Designing a minibinder against a LIM domain protein

Our target was a LIM zinc-binding domain-containing protein from Protostomia.

Target sequence: MSSGGESPIIGMCHKCGEKVLGEGSGCTAMEKVYHIQCFTCHICHIELRGKPFYAMDGKPYCEDDYLNTLEKCCVCEKPILDRILRATGKPYHPNCFTCVVCSKSLDGIPFTVDATNQIHCIDDFHKKFAPRCCVCREPIVPEPGKTETVRVVALDRSFHVSCYKCEYLCHNWG

Starting binder: GRREELIREVEQYRRELAFIKDEEYRRRKEELERIARELLAELRRARSEEDLDRIAERLYEFRQELRRLMRDVGPMYAKEIQ

Predicted structure:
């Protein structure tokens, strides 16, 4: 009779498919059995014995490689660890999604994009790009709460409606 | 095919969500579980490659949120067998 020559089978290694035999040769993770030497980071292949790891798609990752799988902000190029703000098909930190003119965060605030893909708050966009009334020289912008502008265009000039009426009445009376 | 591969992927993510026990993250876990069920229902009724493309975009965003949730929950450690 011999009790010292046998190594109990603990399970089948999920990585290599071979038997895990004997005490100290295996580990469990993600409800699966592995040889200690087979339980390695999917990216860099370091052994994860005694180390923190994360699971992704049923595969183990070391902490550094897992963090590198997170989306990066298109502005600062650092991983987004909190809520992602998605705008213009791109990911941002909420605090990196700012008006190019005033640097105010536009998280949850209406914004627009110019022809060069620069992000603007509505006010700064209008100050920068809106047509100007040729009478009062102020931008012609939508009324509060509206998205469309109303203007008069005559002889390649732009007017507020009220400024055009004033110009017409003054010249016709005068 | 492609539909079946996407279904297997979502089912894998549902298994990964099931490992989260921390009460602090229960709302985020439940929201992702709801989205995963919606994705599976959409996959089962998808008729075209355009349908699958739209579902795949949603799956990409789901996967990113799952990764952040798992990171916030914190790392795991392997248990050595005696």
């Amino acid at each position: 009779m011999s009790s010292g020559g046998e190594s109990p089978i603990i399970g089948m290694c999920h990585k290599c498919g071979e038997k895990v035999l004997g005490e100290g040769s295996g580990c469990t993770a993600m409800e699966k059995v592995y040889h200690i030497q087979c339980f390695t980071c999917h990216i860099c292949h370091i052994e994860l014995r005694g180390k923190p790891f994360y699971a992704m798609d049923g595969k183990p990752y070391c902490e550094d490689d897992y963090l590198n799988t997170l989306e990066k902000c298109c502005v600062c190029e650092k991983p987004i660890l909190d809520r992602i703000l998605r705008a213009t098909g791109k990911p941002y930190h909420p605090n990196c999604f700012t008006c190019v003119v005033c640097s105010k965060s536009l998280d949850g605030i209406p914004f627009t994009v110019d022809a060069t893909n620069q992000i603007h708050c509505i006010d700064d966009f209008h100050k920068k790009f809106a047509p100007r009334c040729c009478v009062c020289r102020e931008p012609i912008v939508p009324e509060p709460g509206k998205t469309e502008t109303v203007r008069v265009v005559a002889l390649d000039r732009s007017f507020h409606v009220s400024c055009y009426k004033c110009e017409y009445l003054c010249h016709n009376w005068g | 095919g492609r539909r079946e591969e996407l279904i297997r992927e979502v089912e894998q993510y549902r298994r990964e969500l099931a490992f989260i026990k921390d009460e602090e993250y229960r709302r985020r876990k439940e929201e992702l579980e709801r989205i995963a069920r919606e994705l599976l229902a959409e996959l089962r009724r998808a008729r075209s490659e355009e349908d699958l493309d739209r579902i795949a975009e949603r799956l990409y965003e789901f996967r990113q949120e799952l990764r952040r949730l798992m990171r916030d929950v914190g790392p795991m450690y392997a248990k050595e067998i005696q």

All structures and binding outcomes here were computed predictions, and none was measured.

We began with p.Ala78Leu, in the binder's C-terminal loop, where alanine rested against the target's Cys27 and Phe39. The variant ranked about the same, so we kept the starting design. Leucine held both contacts and also reached target Arg49, while the binder's third helix lost some contacts. Apparently there was room for a larger side chain, but no net reward.

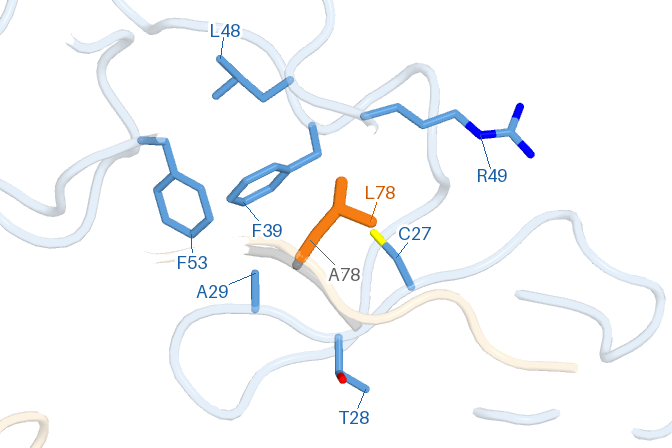
The p.Ala78Leu swap near target Cys27, Phe39 and Arg49, with the old side chain gray, the new one orange and target residues blue. The close-ups each come from a single predicted structure, whose polar contacts are dashed; a bond that most other predictions lack is treated as absent in the text.

Next came p.Glu16Trp, in the first helix, where glutamate hydrogen-bonded to the backbone of target Asp57 and Gly58. This ranked worse. No reliable bound arrangement emerged, perhaps because a bulky indole could not replace a carboxylate as a hydrogen-bond acceptor.

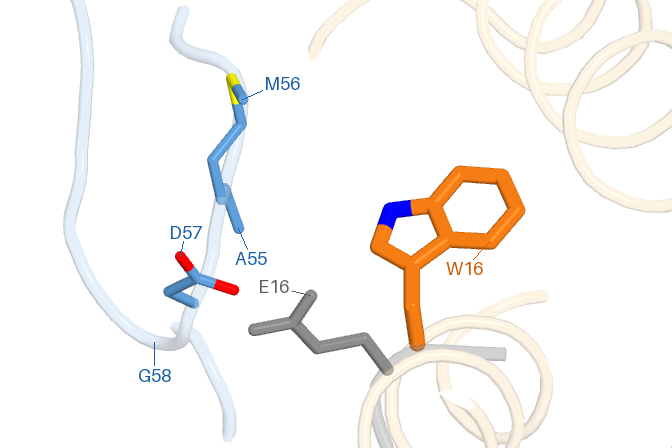
The p.Glu16Trp swap beside target Met56, Asp57 and Gly58.

Round three tried p.Pro75Val, replacing a loop proline that lay against the target's Pro52 and Tyr54. The design ranked far worse and could not be placed confidently on the target. Valine branches right beside the backbone, and that shape may have suited this part of the loop poorly.

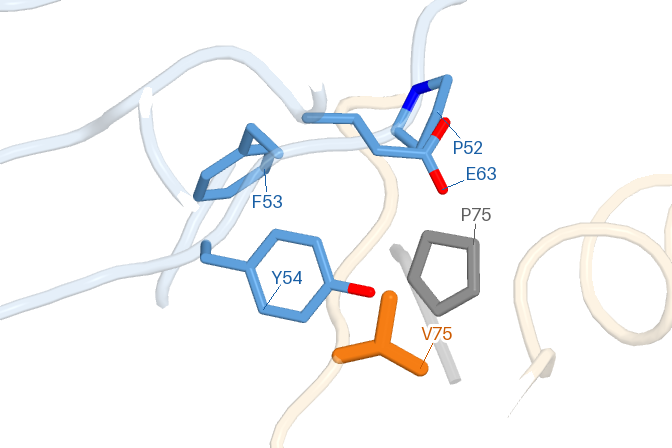
The p.Pro75Val swap with target Pro52, Phe53 and Tyr54.

With p.Ala78Lys we returned to the alanine touching target Cys27 and Phe39. It ranked far worse, leaving the binding geometry uncertain. Since leucine had been tolerated, the likelier problem was putting a charge against a nonpolar patch, rather than size alone.

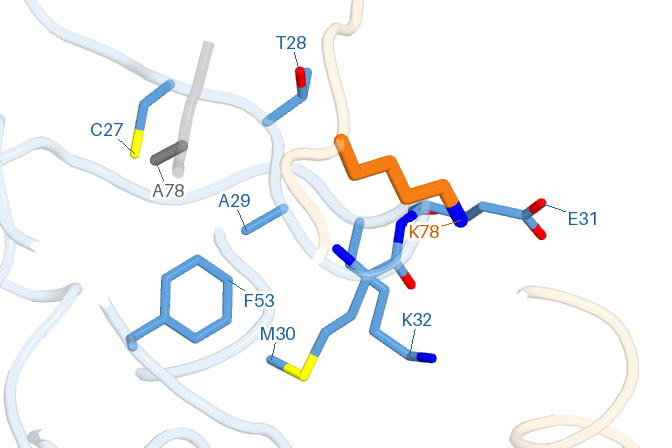
The p.Ala78Lys variant laid onto the earlier design's pose, near target Cys27, Thr28 and Phe53.

Farther along the loop, p.Ile81Asn replaced an isoleucine that nestled against target Ile10, Gly26, Cys27 and Thr28 and made backbone hydrogen bonds with Gly24 and Gly26. The ranking was essentially unchanged, and the swap was not kept. Asparagine preserved most of the packing and the Gly26 bond, lost the Gly24 bond, and hydrogen-bonded to Thr28. That new polar contact may have offset the losses.

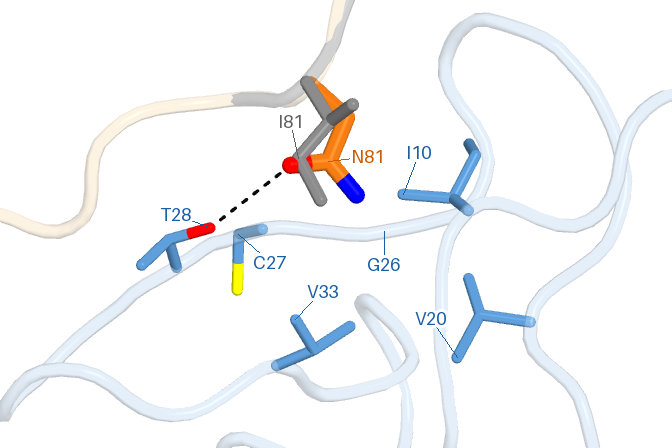
The p.Ile81Asn swap among target Ile10, Gly26, Cys27 and Thr28.

Round six, p.Glu16Asp, shortened the first-helix side chain that bonded to the backbone of target Asp57 and Gly58. It ranked better and became the current lead. Aspartate kept those bonds and touched target Met56. The binder's Tyr13 and Leu66 also reached Met56, and its Met70 met target Tyr66. A shorter link plausibly drew the helices closer to this surface.

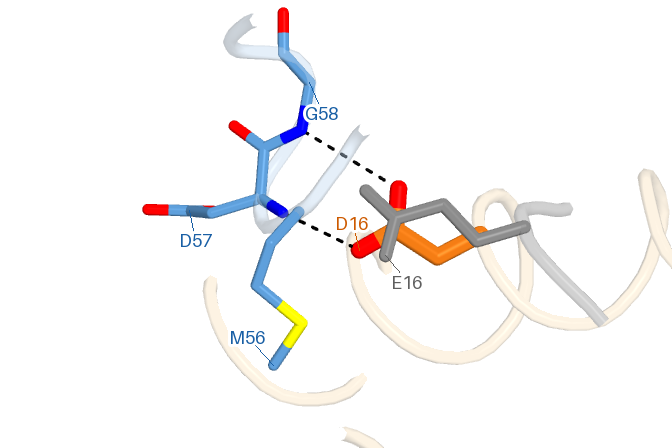
The p.Glu16Asp swap beside target Met56, Asp57 and Gly58.

Then p.Asp16Asn put a neutral amide in place of that aspartate, with its bonds to the target backbone and its contact with Met56. The result ranked worse than the current lead. Asparagine only grazed target Ala55, Met56 and Asp57, and the hydrogen bonds were gone. As the two side chains are similar in size, the carboxylate itself seemed to matter.

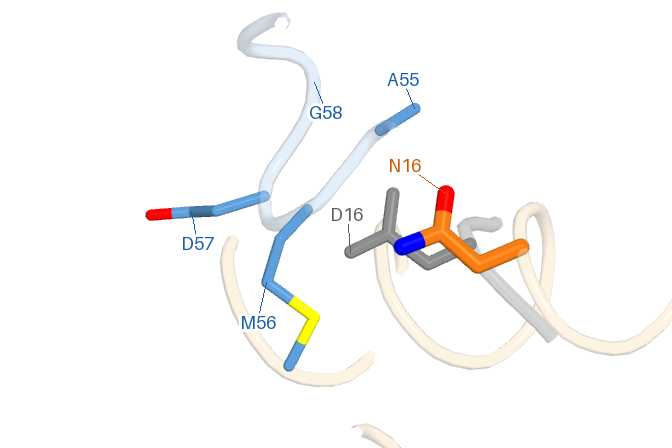
The p.Asp16Asn swap alongside target Ala55 through Gly58.

In the third helix, p.Gln64Lys changed a glutamine that leaned on target Glu71 and hydrogen-bonded to its backbone. This design ranked worse. You might have expected a salt bridge, but lysine found no lasting partner, and the binder's Asp16 and Arg67 each lost contact with part of the target. The amide probably suited that stretch of backbone better than a long, charged chain did.

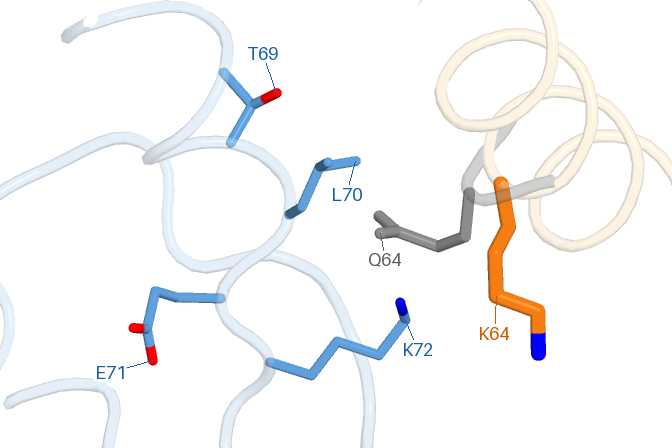
The p.Gln64Lys swap near target Leu70, Glu71 and Lys72.

Round nine combined p.Gln12Met, p.Phe19Tyr and p.Glu80Pro. In the first helix, Gln12 touched target Asp57, and Phe19 touched target Met30 and Glu31. In the loop, Glu80 lay against target Ile36 and formed a salt bridge with Arg49. Together the swaps ranked worse. Methionine and tyrosine kept the old partners, whereas proline lost the salt bridge and merely brushed target Gly26 and Cys27. That made proline a suspect, though its effect was not isolated.

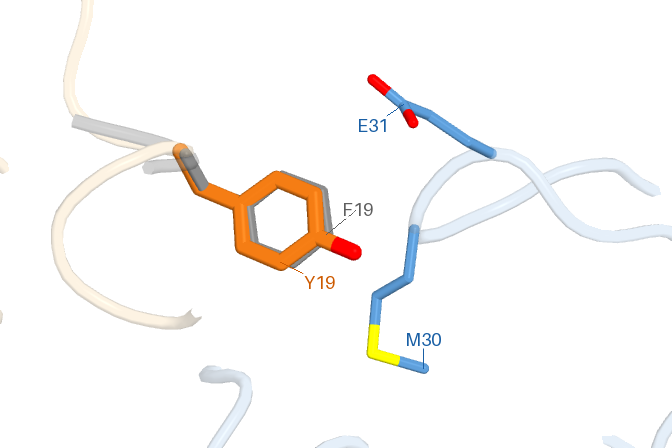
The p.Phe19Tyr swap with target Met30 and Glu31.

We then tried p.Arg67Tyr in the third helix. The arginine stretched across target Met56, Tyr66, Thr69 and Leu70, bonding to the backbone of Thr69 and, through its own backbone, to Tyr66. The variant ranked far worse. Tyrosine retained Met56, Leu70 and the bond to Tyr66, but lost the rest, and binder Gln64 lost its bond to target Glu71. A rigid ring presumably could not match arginine's flexible reach and hydrogen bonding.

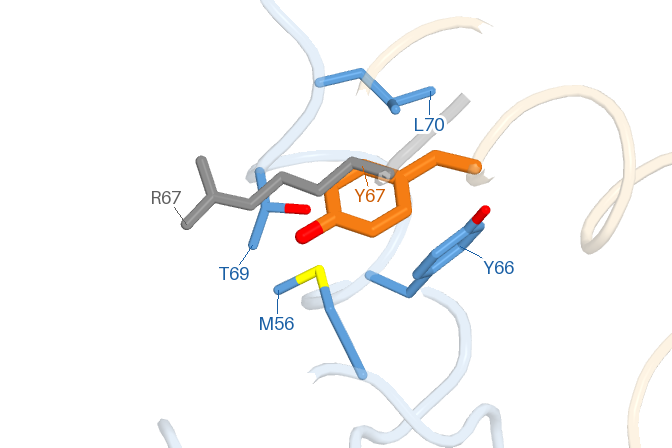
The p.Arg67Tyr swap among target Met56, Tyr66, Thr69 and Leu70.

Round eleven brought together p.Gln12Leu, p.Asp16Ser and p.Glu80Ile. On the target, the old residues had respectively touched Asp57, bonded to the backbone of Asp57 and Gly58, and paired with Arg49. The combination ranked worse. Leucine still met Asp57, but serine lost the hydrogen bonds, and isoleucine contacted target Gly24, Ile36 and Arg49 without a salt bridge. Either polar loss could have been responsible.

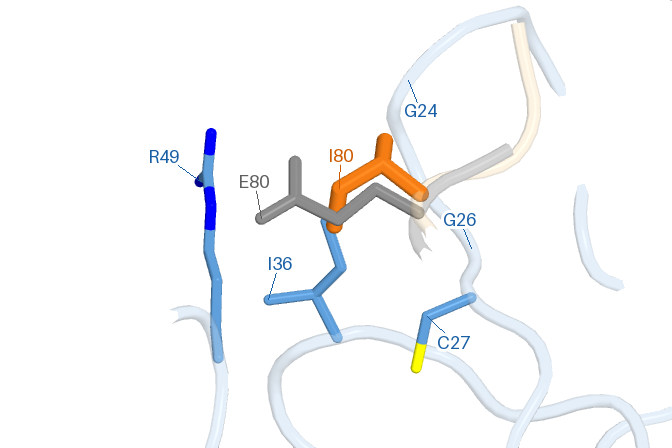
The p.Glu80Ile swap near target Gly24, Ile36 and Arg49.

The next swap, p.Phe62Ala, trimmed a third-helix phenylalanine that had no consistent contact with the target. It ranked better and joined Asp16 in the current lead. Alanine did not engage the target either, but binder Arg63 gained a salt bridge with target Asp57, and binder Phe19 and Met70 reached target Ala55, while some packing against Met56 and Thr69 disappeared. The helices may have settled differently, although the contacts gave no direct explanation.

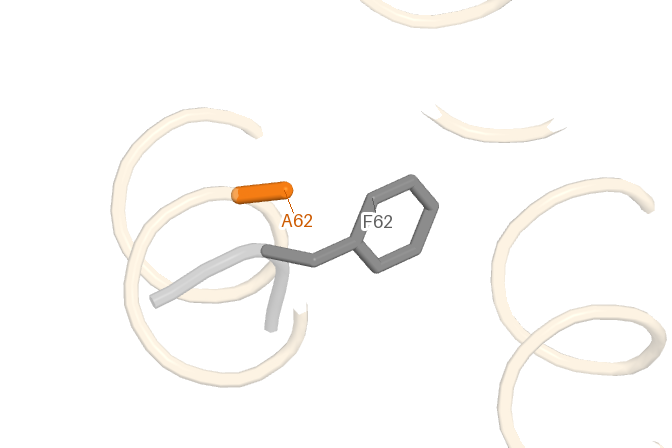
The p.Phe62Ala swap, with no target residue close enough to be drawn.

Round thirteen combined p.Phe19Leu, p.Glu61Gln and p.Arg68Tyr. Phe19 now lay against target Met30 and Ala55. In the third helix, Glu61 formed a salt bridge with target Arg86, while Arg68 touched target Ile84 and sat near that same positive Arg86. This set ranked better, and all three swaps entered the current lead. Leucine contacted target Met30 and Glu31, glutamine had no regular partner, and tyrosine settled against target Leu70 and Pro79. New packing and relief of charge repulsion may have outweighed losing the salt bridge and the bonds from binder Gln64 and Arg67 to the target backbone, but no single swap could be credited.

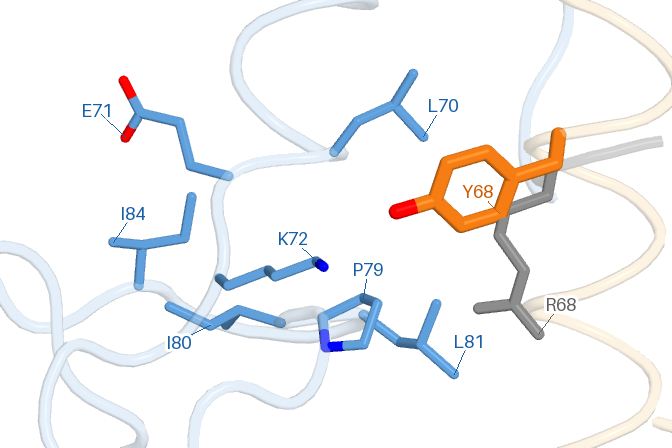
The p.Arg68Tyr swap with target Leu70, Pro79 and Ile84.

Back in the loop, p.Glu80Arg reversed the charge of the residue that touched target Ile36 and paired with Arg49. It ranked far worse, with no dependable placement of the binder. The simplest reading was that an attraction to Arg49 had become a repulsion.

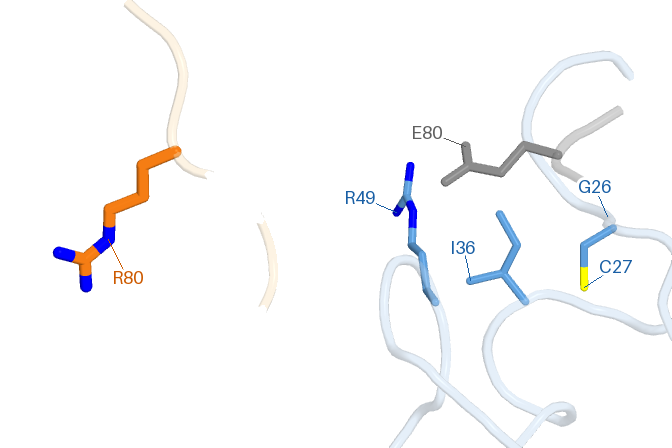
The p.Glu80Arg variant laid onto the earlier design's pose, near target Ile36 and Arg49.

With p.Arg67Gln we revisited the third-helix arginine, which still spanned target Met56, Tyr66 and Leu70. The ranking was far worse, and the prediction offered no convincing complex. Glutamine is flexible and polar, so this result, taken with tyrosine's, suggested a need for arginine's length, its charge, or both.

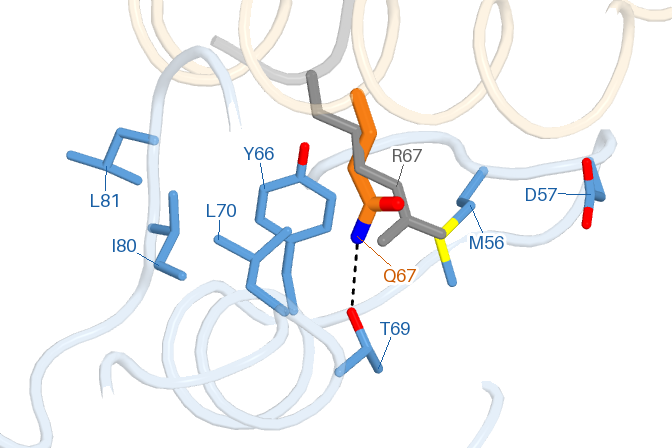
The p.Arg67Gln swap near target Met56, Asp57, Tyr66 and Leu70.

Round sixteen tested p.Pro75Tyr, at the loop proline resting on target Pro52 and Tyr54. It ranked about level with the current lead and was not carried forward. Tyrosine kept both partners. Elsewhere, binder Asp16 and Leu66 regained target Met56, and binder Arg67 traded its packing against target Tyr66 for a salt bridge with Asp57. Proline was therefore replaceable, and a ring may have fitted this surface in a way that branched valine could not.

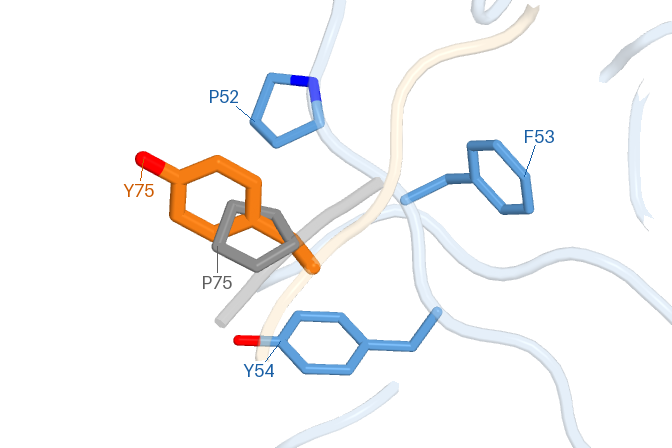
The p.Pro75Tyr swap with target Pro52, Phe53 and Tyr54.

The best design overall was thus the one from round thirteen, carrying p.Glu16Asp, p.Phe19Leu, p.Glu61Gln, p.Phe62Ala and p.Arg68Tyr. It ranked far better than the start, and its interface was predicted with confidence.

Final binder: GRREELIREVEQYRRDLALIKDEEYRRRKEELERIARELLAELRRARSEEDLDRIAERLYQARQELRYLMRDVGPMYAKEIQ

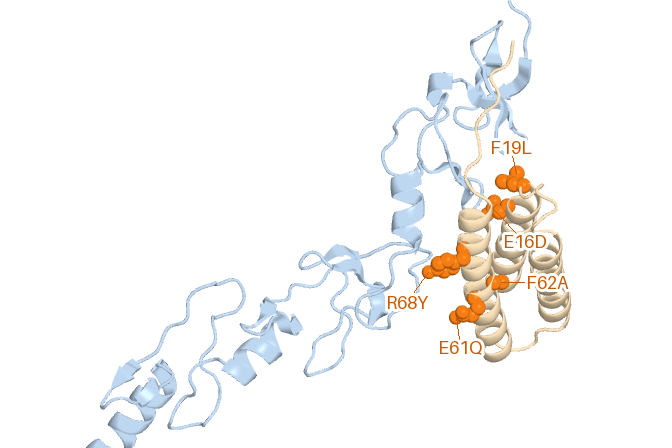
The whole final complex, with the target pale blue, the binder pale orange and the side chains that differ from the start as orange spheres.

So what did this target want? The predictions favored a C-terminal loop whose Met76, Lys79 and Ile81 paired backbone to backbone with the target, at Phe53, at Thr28, and at Gly24 and Gly26. Along that binder loop, they favored proline or tyrosine at 75, a nonpolar side chain at 78, and glutamate at 80 facing target Arg49. Position 81 accepted either isoleucine or asparagine.

On the binder's helices, they favored a short carboxylate at 16 for the backbone of target Asp57 and Gly58, and arginine at 67 across target Met56, Tyr66 and Leu70. Alanine at 62 helped without a target contact of its own, while Leu19, Gln61 and Tyr68 were supported only as a group. The choices to avoid, by these predictions, were bulky or neutral residues at 16, lysine at 64, tyrosine or glutamine at 67, valine at 75, and a positive charge at 78 or 80.